# Nanobody design review: an EfeO-type cupredoxin-like target

The target was an EfeO-type cupredoxin-like domain-containing protein from Pseudomonadota, and the sequence used may represent a single domain of it. The binder was a 115-residue nanobody (VHH).

Target sequence: MKLSLIAATLLLSMTGTAVARDLSTFTLVVKNHVYQPDELKVPAGTKFKLIVRNEDPTPEEFESTDFNREKIVLPNSSITVYVGPLRAGSYGFFGDFHQATAQGRLIAE

Starting nanobody: QLQLVESGGGLVQAGGSMRLSCAASRNIDYYIMGWHRQAPGKQRELVATIWQTATDYADSVKGRFTISRDNTKNTVYLQMNSLKVEDTAVYYCAATDGFTGRMYWGQGTQVTVSS

The two are predicted to dock like this:
């Protein structure tokens, strides 16, 4: 019965699994006029998907001059923002309607 | 495209009240409506917003100012109570398309609060 354990391990390595190459997806939430998380690690050098959900009863505008995005997120809704490829580095974003509190960064690495 | 016309500004004594109006040339149901102000030598700042029934205010005006709207008249109001000299500014009506983010501005109305 020891042979079946070794054979199962080799079969798993030999058959390989097809890995679908979907865009990496990340989520930001704005709540109480604050982005959560306020620092988000993302892949450098490749395109990714960012879902921004607004949990506040007032509208917000997800905005970045660093990666040229500007989109309204209505109350209790989500938007999808495609970002990148970004060079390794730090990229600011903010909420245009609540700039004093709604601040954050993408860390591309 | 969308045109906004403010009215109701003028001179008022500190402690007084004033109501601003912003008439829109089109239906405003899907616009985030707002009031901004620019005091002499300062940057323009957001004062209040309204989306549907949801309102929000700058801390400096909370409890004194009320934004409201009348959809049958395509009009937004700013009721300003307990006015202070620091409220002296040109007040601008703004509309932000809730889907595209495009902004439209009125030409502004002067509010002067005298001591």
């Amino acid at each position: 019965m020891k042979l079946s354990l070794i054979a199962a391990t080799l079969l798993l390595s030999m058959t390989g699994t097809a890995v679908a190459r979907d865009l990496s997806t990340f989520t930001l939430v704005v709540k109480n006029h604050v982005y959560q998380p306020d620092e988000l690690k993302v892949p450098a050098g490749t395109k990714f998907k960012l879902i921004v959900r607004n949990e506040d009863p007032t509208p917000e505008e997800f905005e970045s001059t660093d990666f040229n995005r500007e989109k309204i997120v209505l109350p209790n809704s989500s938007i999808t923002v495609y970002v990148g490829p970004l060079r390794a580095g730090s990229y600011g974003f903010f909420g245009d309607f609540h700039q004093a509190t709604a601040q954050g960064r993408l860390i591309a690495e | 495209q969308l045109q906004l016309v403010e009215s109701g500004g003028g001179l008022v004594q500190a402690g007084g009240s004033m109501r601003l109006s912003c008439a829109a040339s089109r239906n405003i149901d899907y616009y985030i409506m707002g009031w901004h102000r620019q005091a002499p030598g300062k940057q323009r700042e957001l004062v209040a917003t309204i989306w549907q029934t949801a309102t929000d205010y700058a801390d400096s005006v909370k409890g004194r100012f009320t934004i409201s709207r009348d959809n049958t008249k395509n009009t937004v109001y700013l009721q300003m109570n307990s006015l202070k000299v620091e409220d002296t500014a040109v007040y601008y009506c703004a509309a932000t398309d809730g889907f595209t983010g495009r902004m439209y501005w009125g030409q502004g109305t002067q509010v002067t609060v005298s001591s």

The site on the target comprised strand residues Glu61, Glu70, Lys71 and Ile72, and loop residues His33, Pro57, Thr58, Pro59, Leu74, Pro75, Asp96, Phe97 and His98. Numbering is sequential along each chain and follows no antibody scheme.

All structures and binding outcomes here were computed, not measured. Each design made one substitution in the baseline, meaning the best nanobody up to that point, and was compared with it.

## CDR1 and CDR2 against the target's loops

Changing isoleucine 32 to tyrosine in CDR1 was predicted to weaken binding greatly. Ile32 had rested against the target's Pro59, Ile72 and Phe97, whereas the tyrosine design could not be placed reliably. A large ring with a polar tip may have been a poor match for this nonpolar patch.

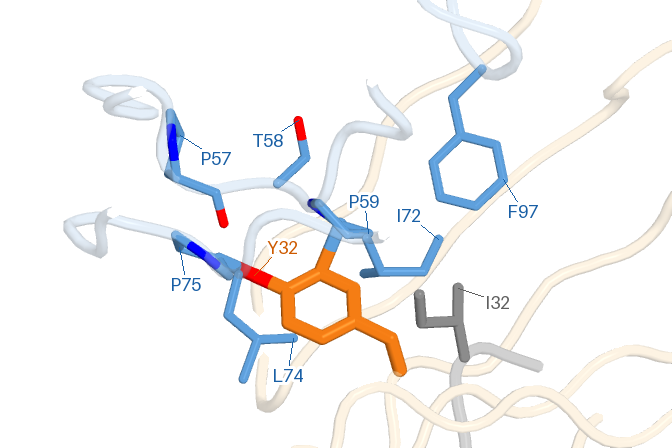
Isoleucine 32 to tyrosine, with the old side chain in gray, the new one in orange and target residues, including Pro59, Ile72 and Phe97, in blue. Here and below, any dashes link polar atoms that lie close in one sampled model; a bond that most other predictions lack is treated as absent in the text.

With aspartate 56 to glutamate in CDR2, the modelled interaction got much weaker. Asp56 had lain against target Thr58 and hydrogen-bonded to target His98, but the variant gave no dependable pose. Since the charge was preserved, the extra methylene may have carried the carboxylate out of position.

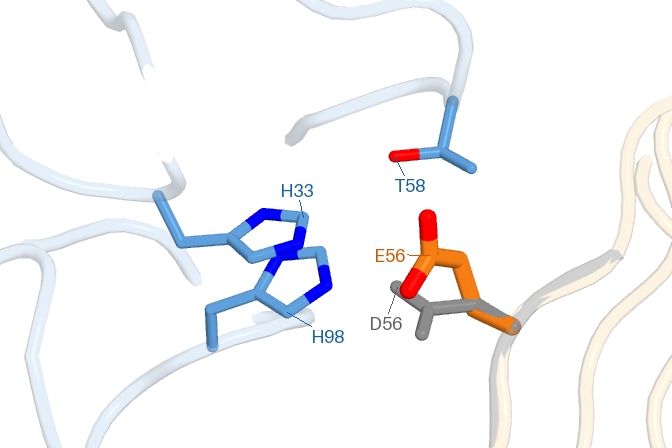
Aspartate 56 to glutamate, overlaid on the earlier design's pose, with target His33, Thr58 and His98.

## CDR3 and the surface around target Ile72

Substituting threonine 96 to isoleucine in CDR3 reduced predicted binding. Thr96 had contacted target Ile72, so a more hydrophobic residue of similar shape was chemically plausible. The variant's placement was too uncertain for contacts to explain the loss.

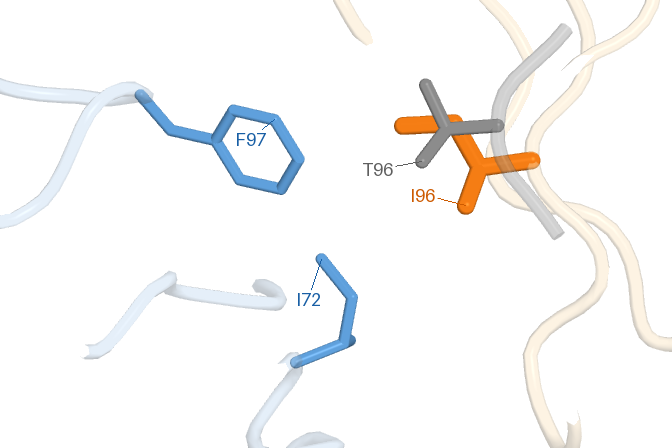
Threonine 96 to isoleucine, with target Ile72 and Phe97.

Glycine 98 to tyrosine, also in CDR3, was predicted to be harmful. The glycine had only grazed the target's Ile72 and Leu74, and no trustworthy pose emerged with tyrosine. The ring may have been too large for the space beside them.

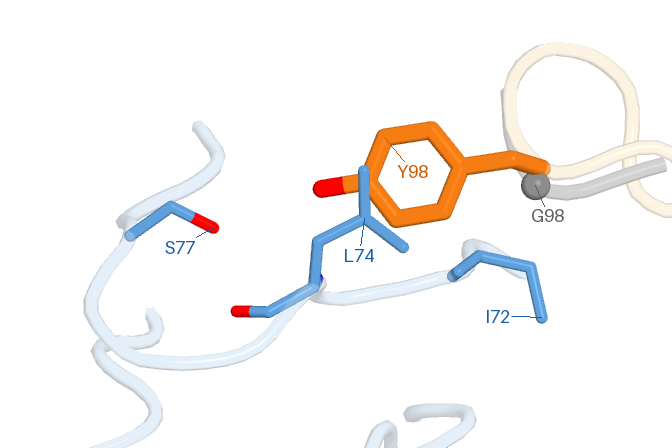
Glycine 98 to tyrosine, overlaid on the earlier design's pose, with target Ile72, Leu74 and Ser77.

The design carrying methionine 103 to arginine in CDR3 was predicted to bind much more tightly. Met103 had made no lasting contact with the target, while Arg103 formed salt bridges with its Glu61 and Asp96. A long, positively charged side chain reaching these carboxylates probably accounted for the gain. This design became the baseline.

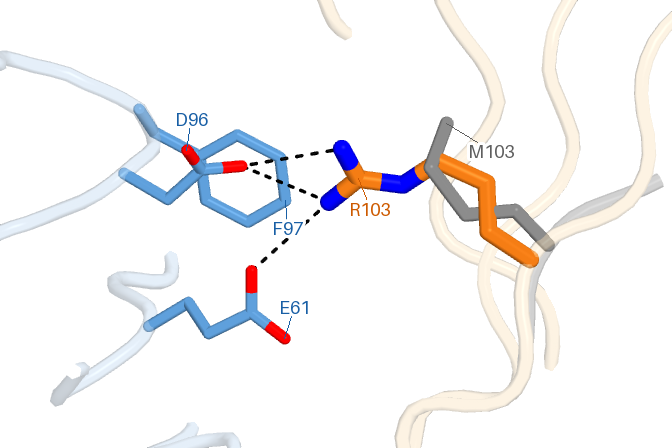
Methionine 103 to arginine, with target Glu61, Asp96 and Phe97.

On that background, glycine 98 to isoleucine improved predicted binding. Ile98 settled against target Leu74, which the glycine had scarcely reached, and the binder's Thr49 and Thr96 both gained contact with target Phe97. A compact, branched hydrocarbon appeared to suit this surface and may have helped seat the rest of the interface. Ile98 joined Arg103 in the baseline.

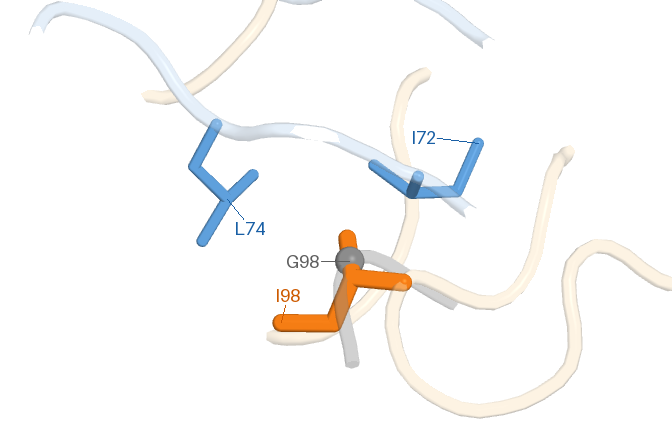
Glycine 98 to isoleucine, with target Ile72 and Leu74.

Trimming threonine 96 to alanine made the modelled interaction weaker. Thr96 had packed against the target's Ile72 and Phe97, and alanine hardly reached either. The binder's Arg103 picked up contact with Phe97, apparently without making up for the lost packing.

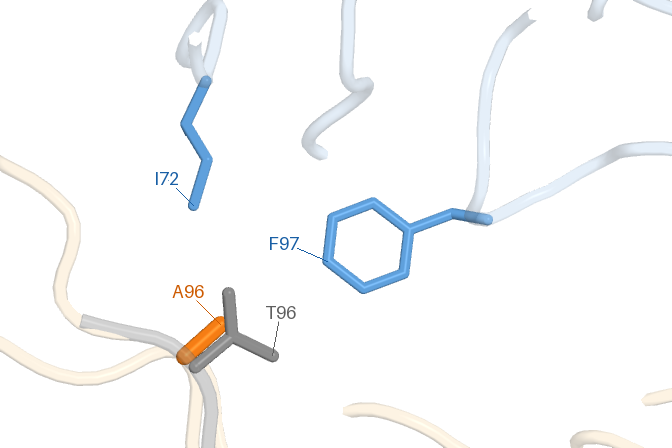
Threonine 96 to alanine, with target Ile72 and Phe97.

Threonine 96 to arginine was predicted to weaken binding. Arg96 stayed against the target's Ile72 and Phe97 and added salt bridges to its Glu61, Glu70 and Asp96, while the binder's Arg103 gained bridges to target Glu63 and Glu70. These contacts did not explain the result. Crowding, or the cost of stripping water from another charge, may have outweighed them.

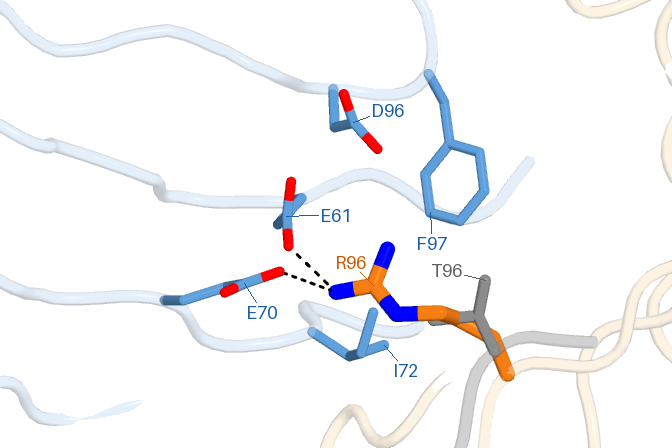
Threonine 96 to arginine, with target Glu61, Glu70, Ile72, Asp96 and Phe97.

Predicted binding was reduced by changing isoleucine 98 to methionine. Both residues lay against target Leu74, so the contacts did not distinguish them. The flexible, unbranched methionine may have fitted less snugly or paid more to be held still.

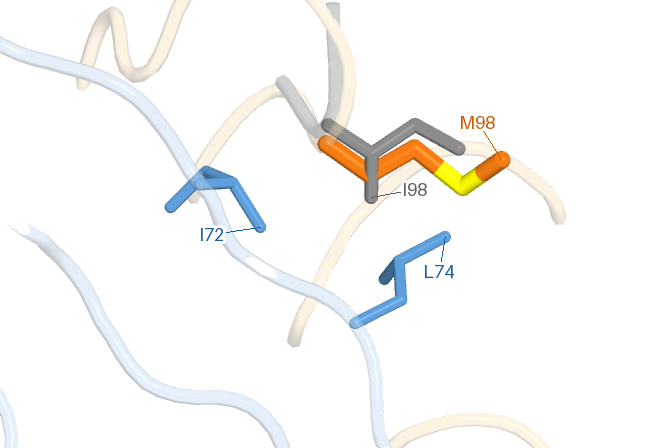
Isoleucine 98 to methionine, with target Ile72 and Leu74.

With arginine 103 to leucine, the nanobody was predicted to bind far more weakly. The salt bridges to target Glu61 and Asp96 disappeared, and leucine, like the original methionine, found no stable partner. This supported the inference that the position needed positive charge as well as reach.

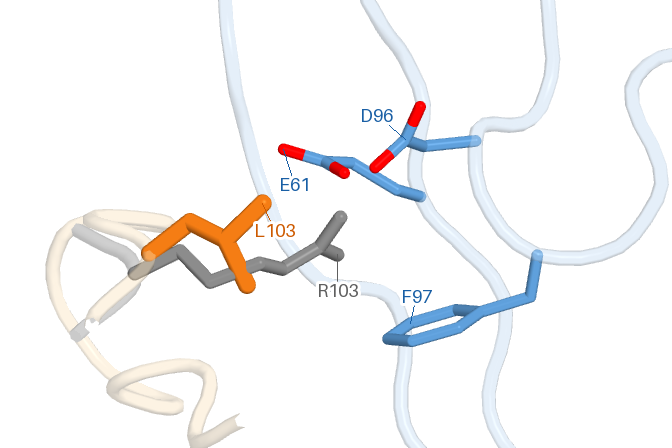
Arginine 103 to leucine, with target Glu61, Asp96 and Phe97.

## The target's histidines and nonpolar patch

Aspartate 56 to threonine sharply reduced predicted binding. Threonine kept the contact with target Thr58 but lost the hydrogen bond to target His98. Packing alone therefore seemed insufficient at this CDR2 position.

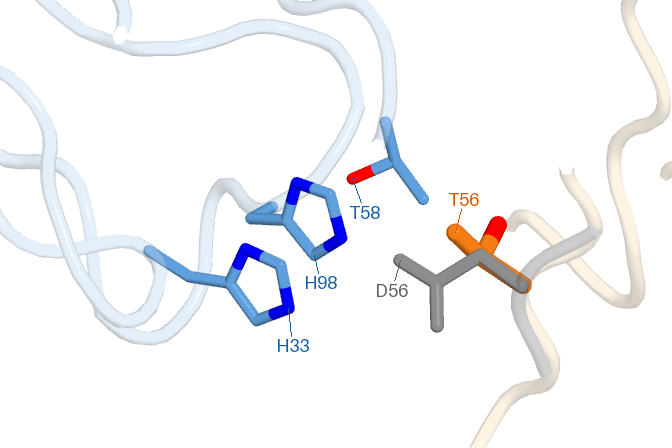
Aspartate 56 to threonine, with target His33, Thr58 and His98.

In CDR3, isoleucine 98 to phenylalanine was predicted to be very harmful. The ring reached target Ile72 as well as Leu74, and the binder's Asp56 gained a hydrogen bond to target His33, so the contacts gave no reason for the drop. Together with the tyrosine design, the result suggested that an aromatic ring was hard to accommodate here.

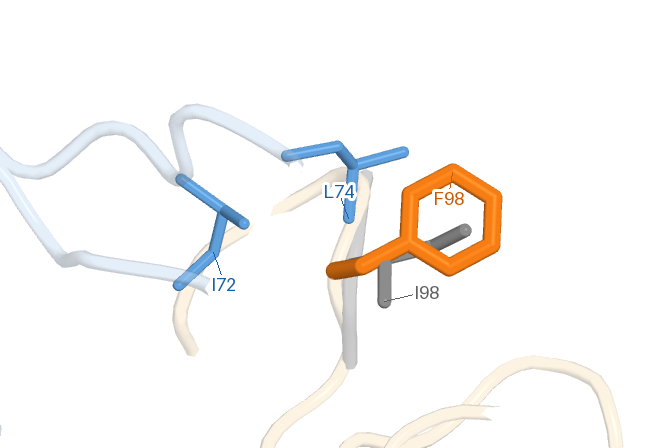
Isoleucine 98 to phenylalanine, with target Ile72 and Leu74.

Changing isoleucine 32 to arginine left the modelled interaction far weaker. Ile32 had nestled among the target's Pro59, Ile72 and Phe97, and the arginine design had no reliable bound arrangement. Both replacements tried here were larger and more polar than isoleucine, so size, polarity or both could have been responsible.

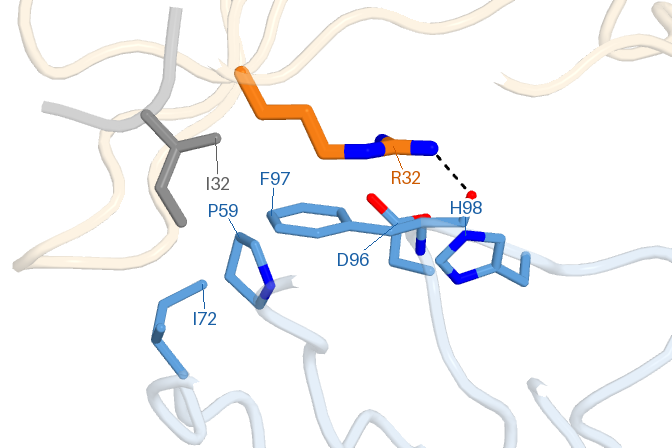
Isoleucine 32 to arginine, with target Pro59, Ile72, Asp96, Phe97 and His98.

Aspartate 56 to histidine was predicted to weaken binding severely. The new ring leaned on target His98, but the hydrogen bond to that residue and the contact with target Thr58 were gone. Along with glutamate and threonine, this pointed to a need for a carboxylate on a short side chain.

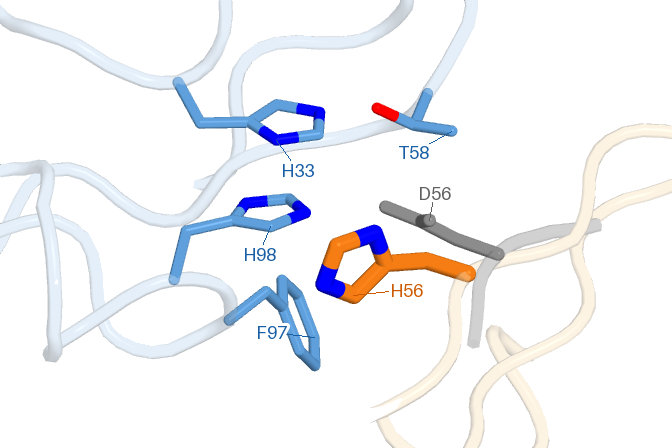
Aspartate 56 to histidine, with target His33, Thr58, Phe97 and His98.

## The middle of CDR3

Threonine 100 to serine left predicted binding essentially unchanged. Either residue only brushed target Glu70, so the threonine's methyl group probably contributed little. The baseline kept Thr100.

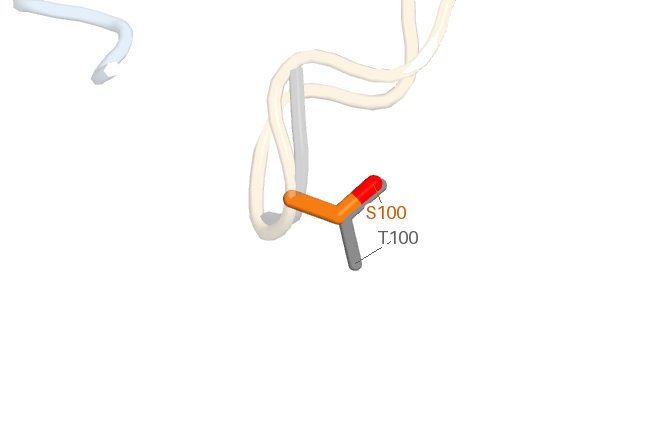
Threonine 100 to serine, with no target residue near enough to be drawn.

The design with isoleucine 98 to leucine was predicted to bind more weakly. Ile98 had sat against target Leu74, whereas its isomer merely skimmed that residue and target Ile72. With size and hydrophobicity nearly equal, isoleucine's branch next to the backbone was the likely advantage.

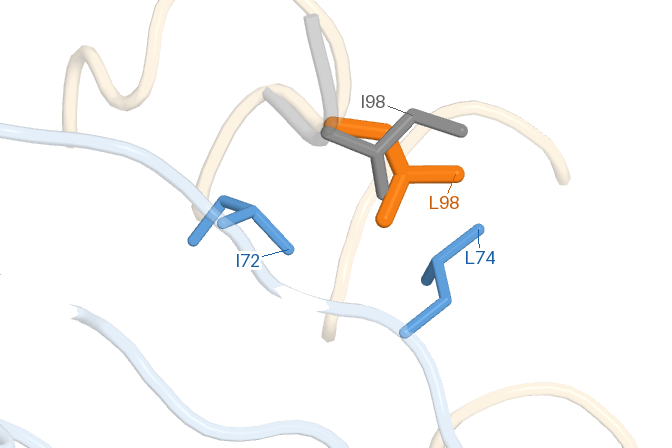
Isoleucine 98 to leucine, with target Ile72 and Leu74.

## CDR2 and the target's prolines

Substituting alanine 54 to tyrosine greatly reduced predicted binding. Ala54 had made only glancing contact with the target's Pro57 and Thr58. Tyrosine packed against target Pro57 and Pro75, but the binder's Trp51 lost its contact with target Pro59. The added bulk may have gained its contacts at the expense of a more valuable one.

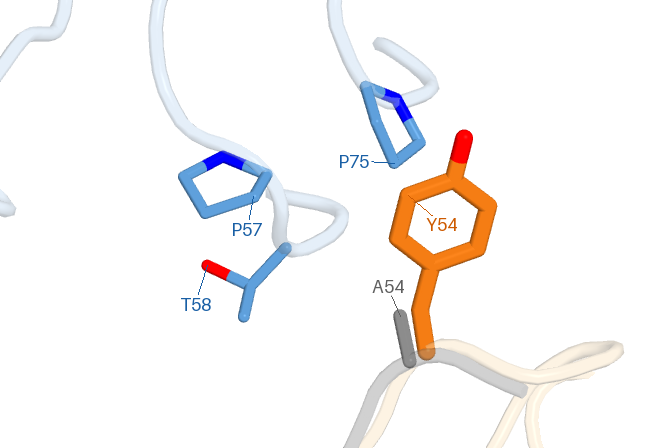
Alanine 54 to tyrosine, with target Pro57, Thr58 and Pro75.

With tryptophan 51 to methionine, the modelled interaction became much weaker. Methionine touched the same target residues, Pro59, Leu74 and Pro75, so no lost partner explained the outcome. The broad, rigid indole probably covered this surface more fully than a thin, flexible chain could.

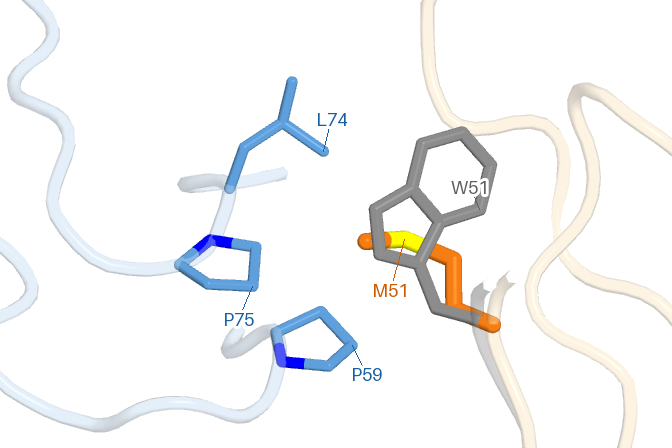
Tryptophan 51 to methionine, with target Pro59, Leu74 and Pro75.

## CDR3 along the target's Glu70 strand

Glycine 101 to alanine was predicted to strengthen binding. Gly101 had been only marginally in touch with the target's Glu61, Glu70 and Ile72, while alanine packed against Glu70 and Ile72. Its methyl group probably filled a small gap and may also have stiffened the loop. The substitution was kept.

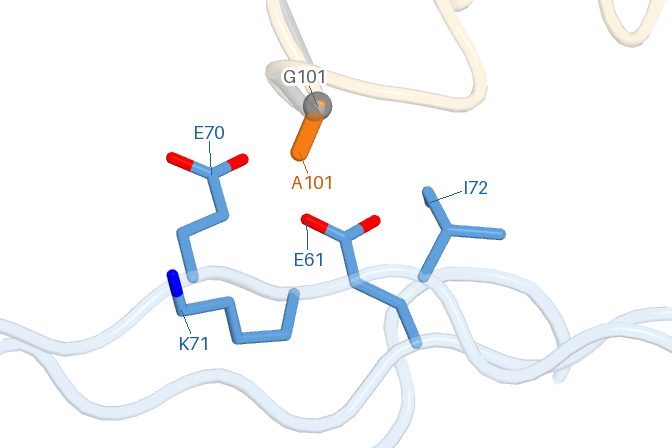
Glycine 101 to alanine, with target Glu61, Glu70, Lys71 and Ile72.

## The interface as a whole

The best design of the series combined glycine 98 to isoleucine, glycine 101 to alanine and methionine 103 to arginine. It was predicted to bind much more tightly than the starting nanobody, and its interface was modelled with confidence.

Final nanobody: QLQLVESGGGLVQAGGSMRLSCAASRNIDYYIMGWHRQAPGKQRELVATIWQTATDYADSVKGRFTISRDNTKNTVYLQMNSLKVEDTAVYYCAATDIFTARRYWGQGTQVTVSS

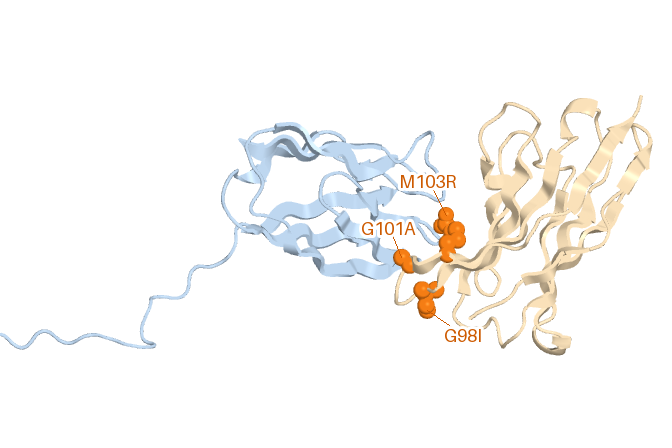
The final complex, with the target in pale blue, the binder in pale orange and the side chains that differ from the start as orange spheres.

The predictions favored a binder that covered the target's nonpolar patch with closely fitted side chains. Binder Ile32 met the target's Pro59, Ile72 and Phe97, binder Trp51 spanned its Pro59, Leu74 and Pro75, and binder Ile98 met its Leu74. The binder's smaller Thr96 and Ala101 fitted beside target Ile72. Its Leu46 and Thr49 also contacted target Phe97, but were never varied.

For polar contacts, the predictions favored the short carboxylate of binder Asp56 at target His98, and the long, cationic binder Arg103 at target Glu61 and Asp96. They disfavored large polar residues at binder position 32, tyrosine at 54, aromatic rings at 98 and hydrophobic residues at 103, as well as a thinner chain at 51 and every replacement tried at 56 and 96. Serine was tolerated at 100, but elsewhere even conservative substitutions could reduce predicted binding, and added contacts alone were no assurance of a gain.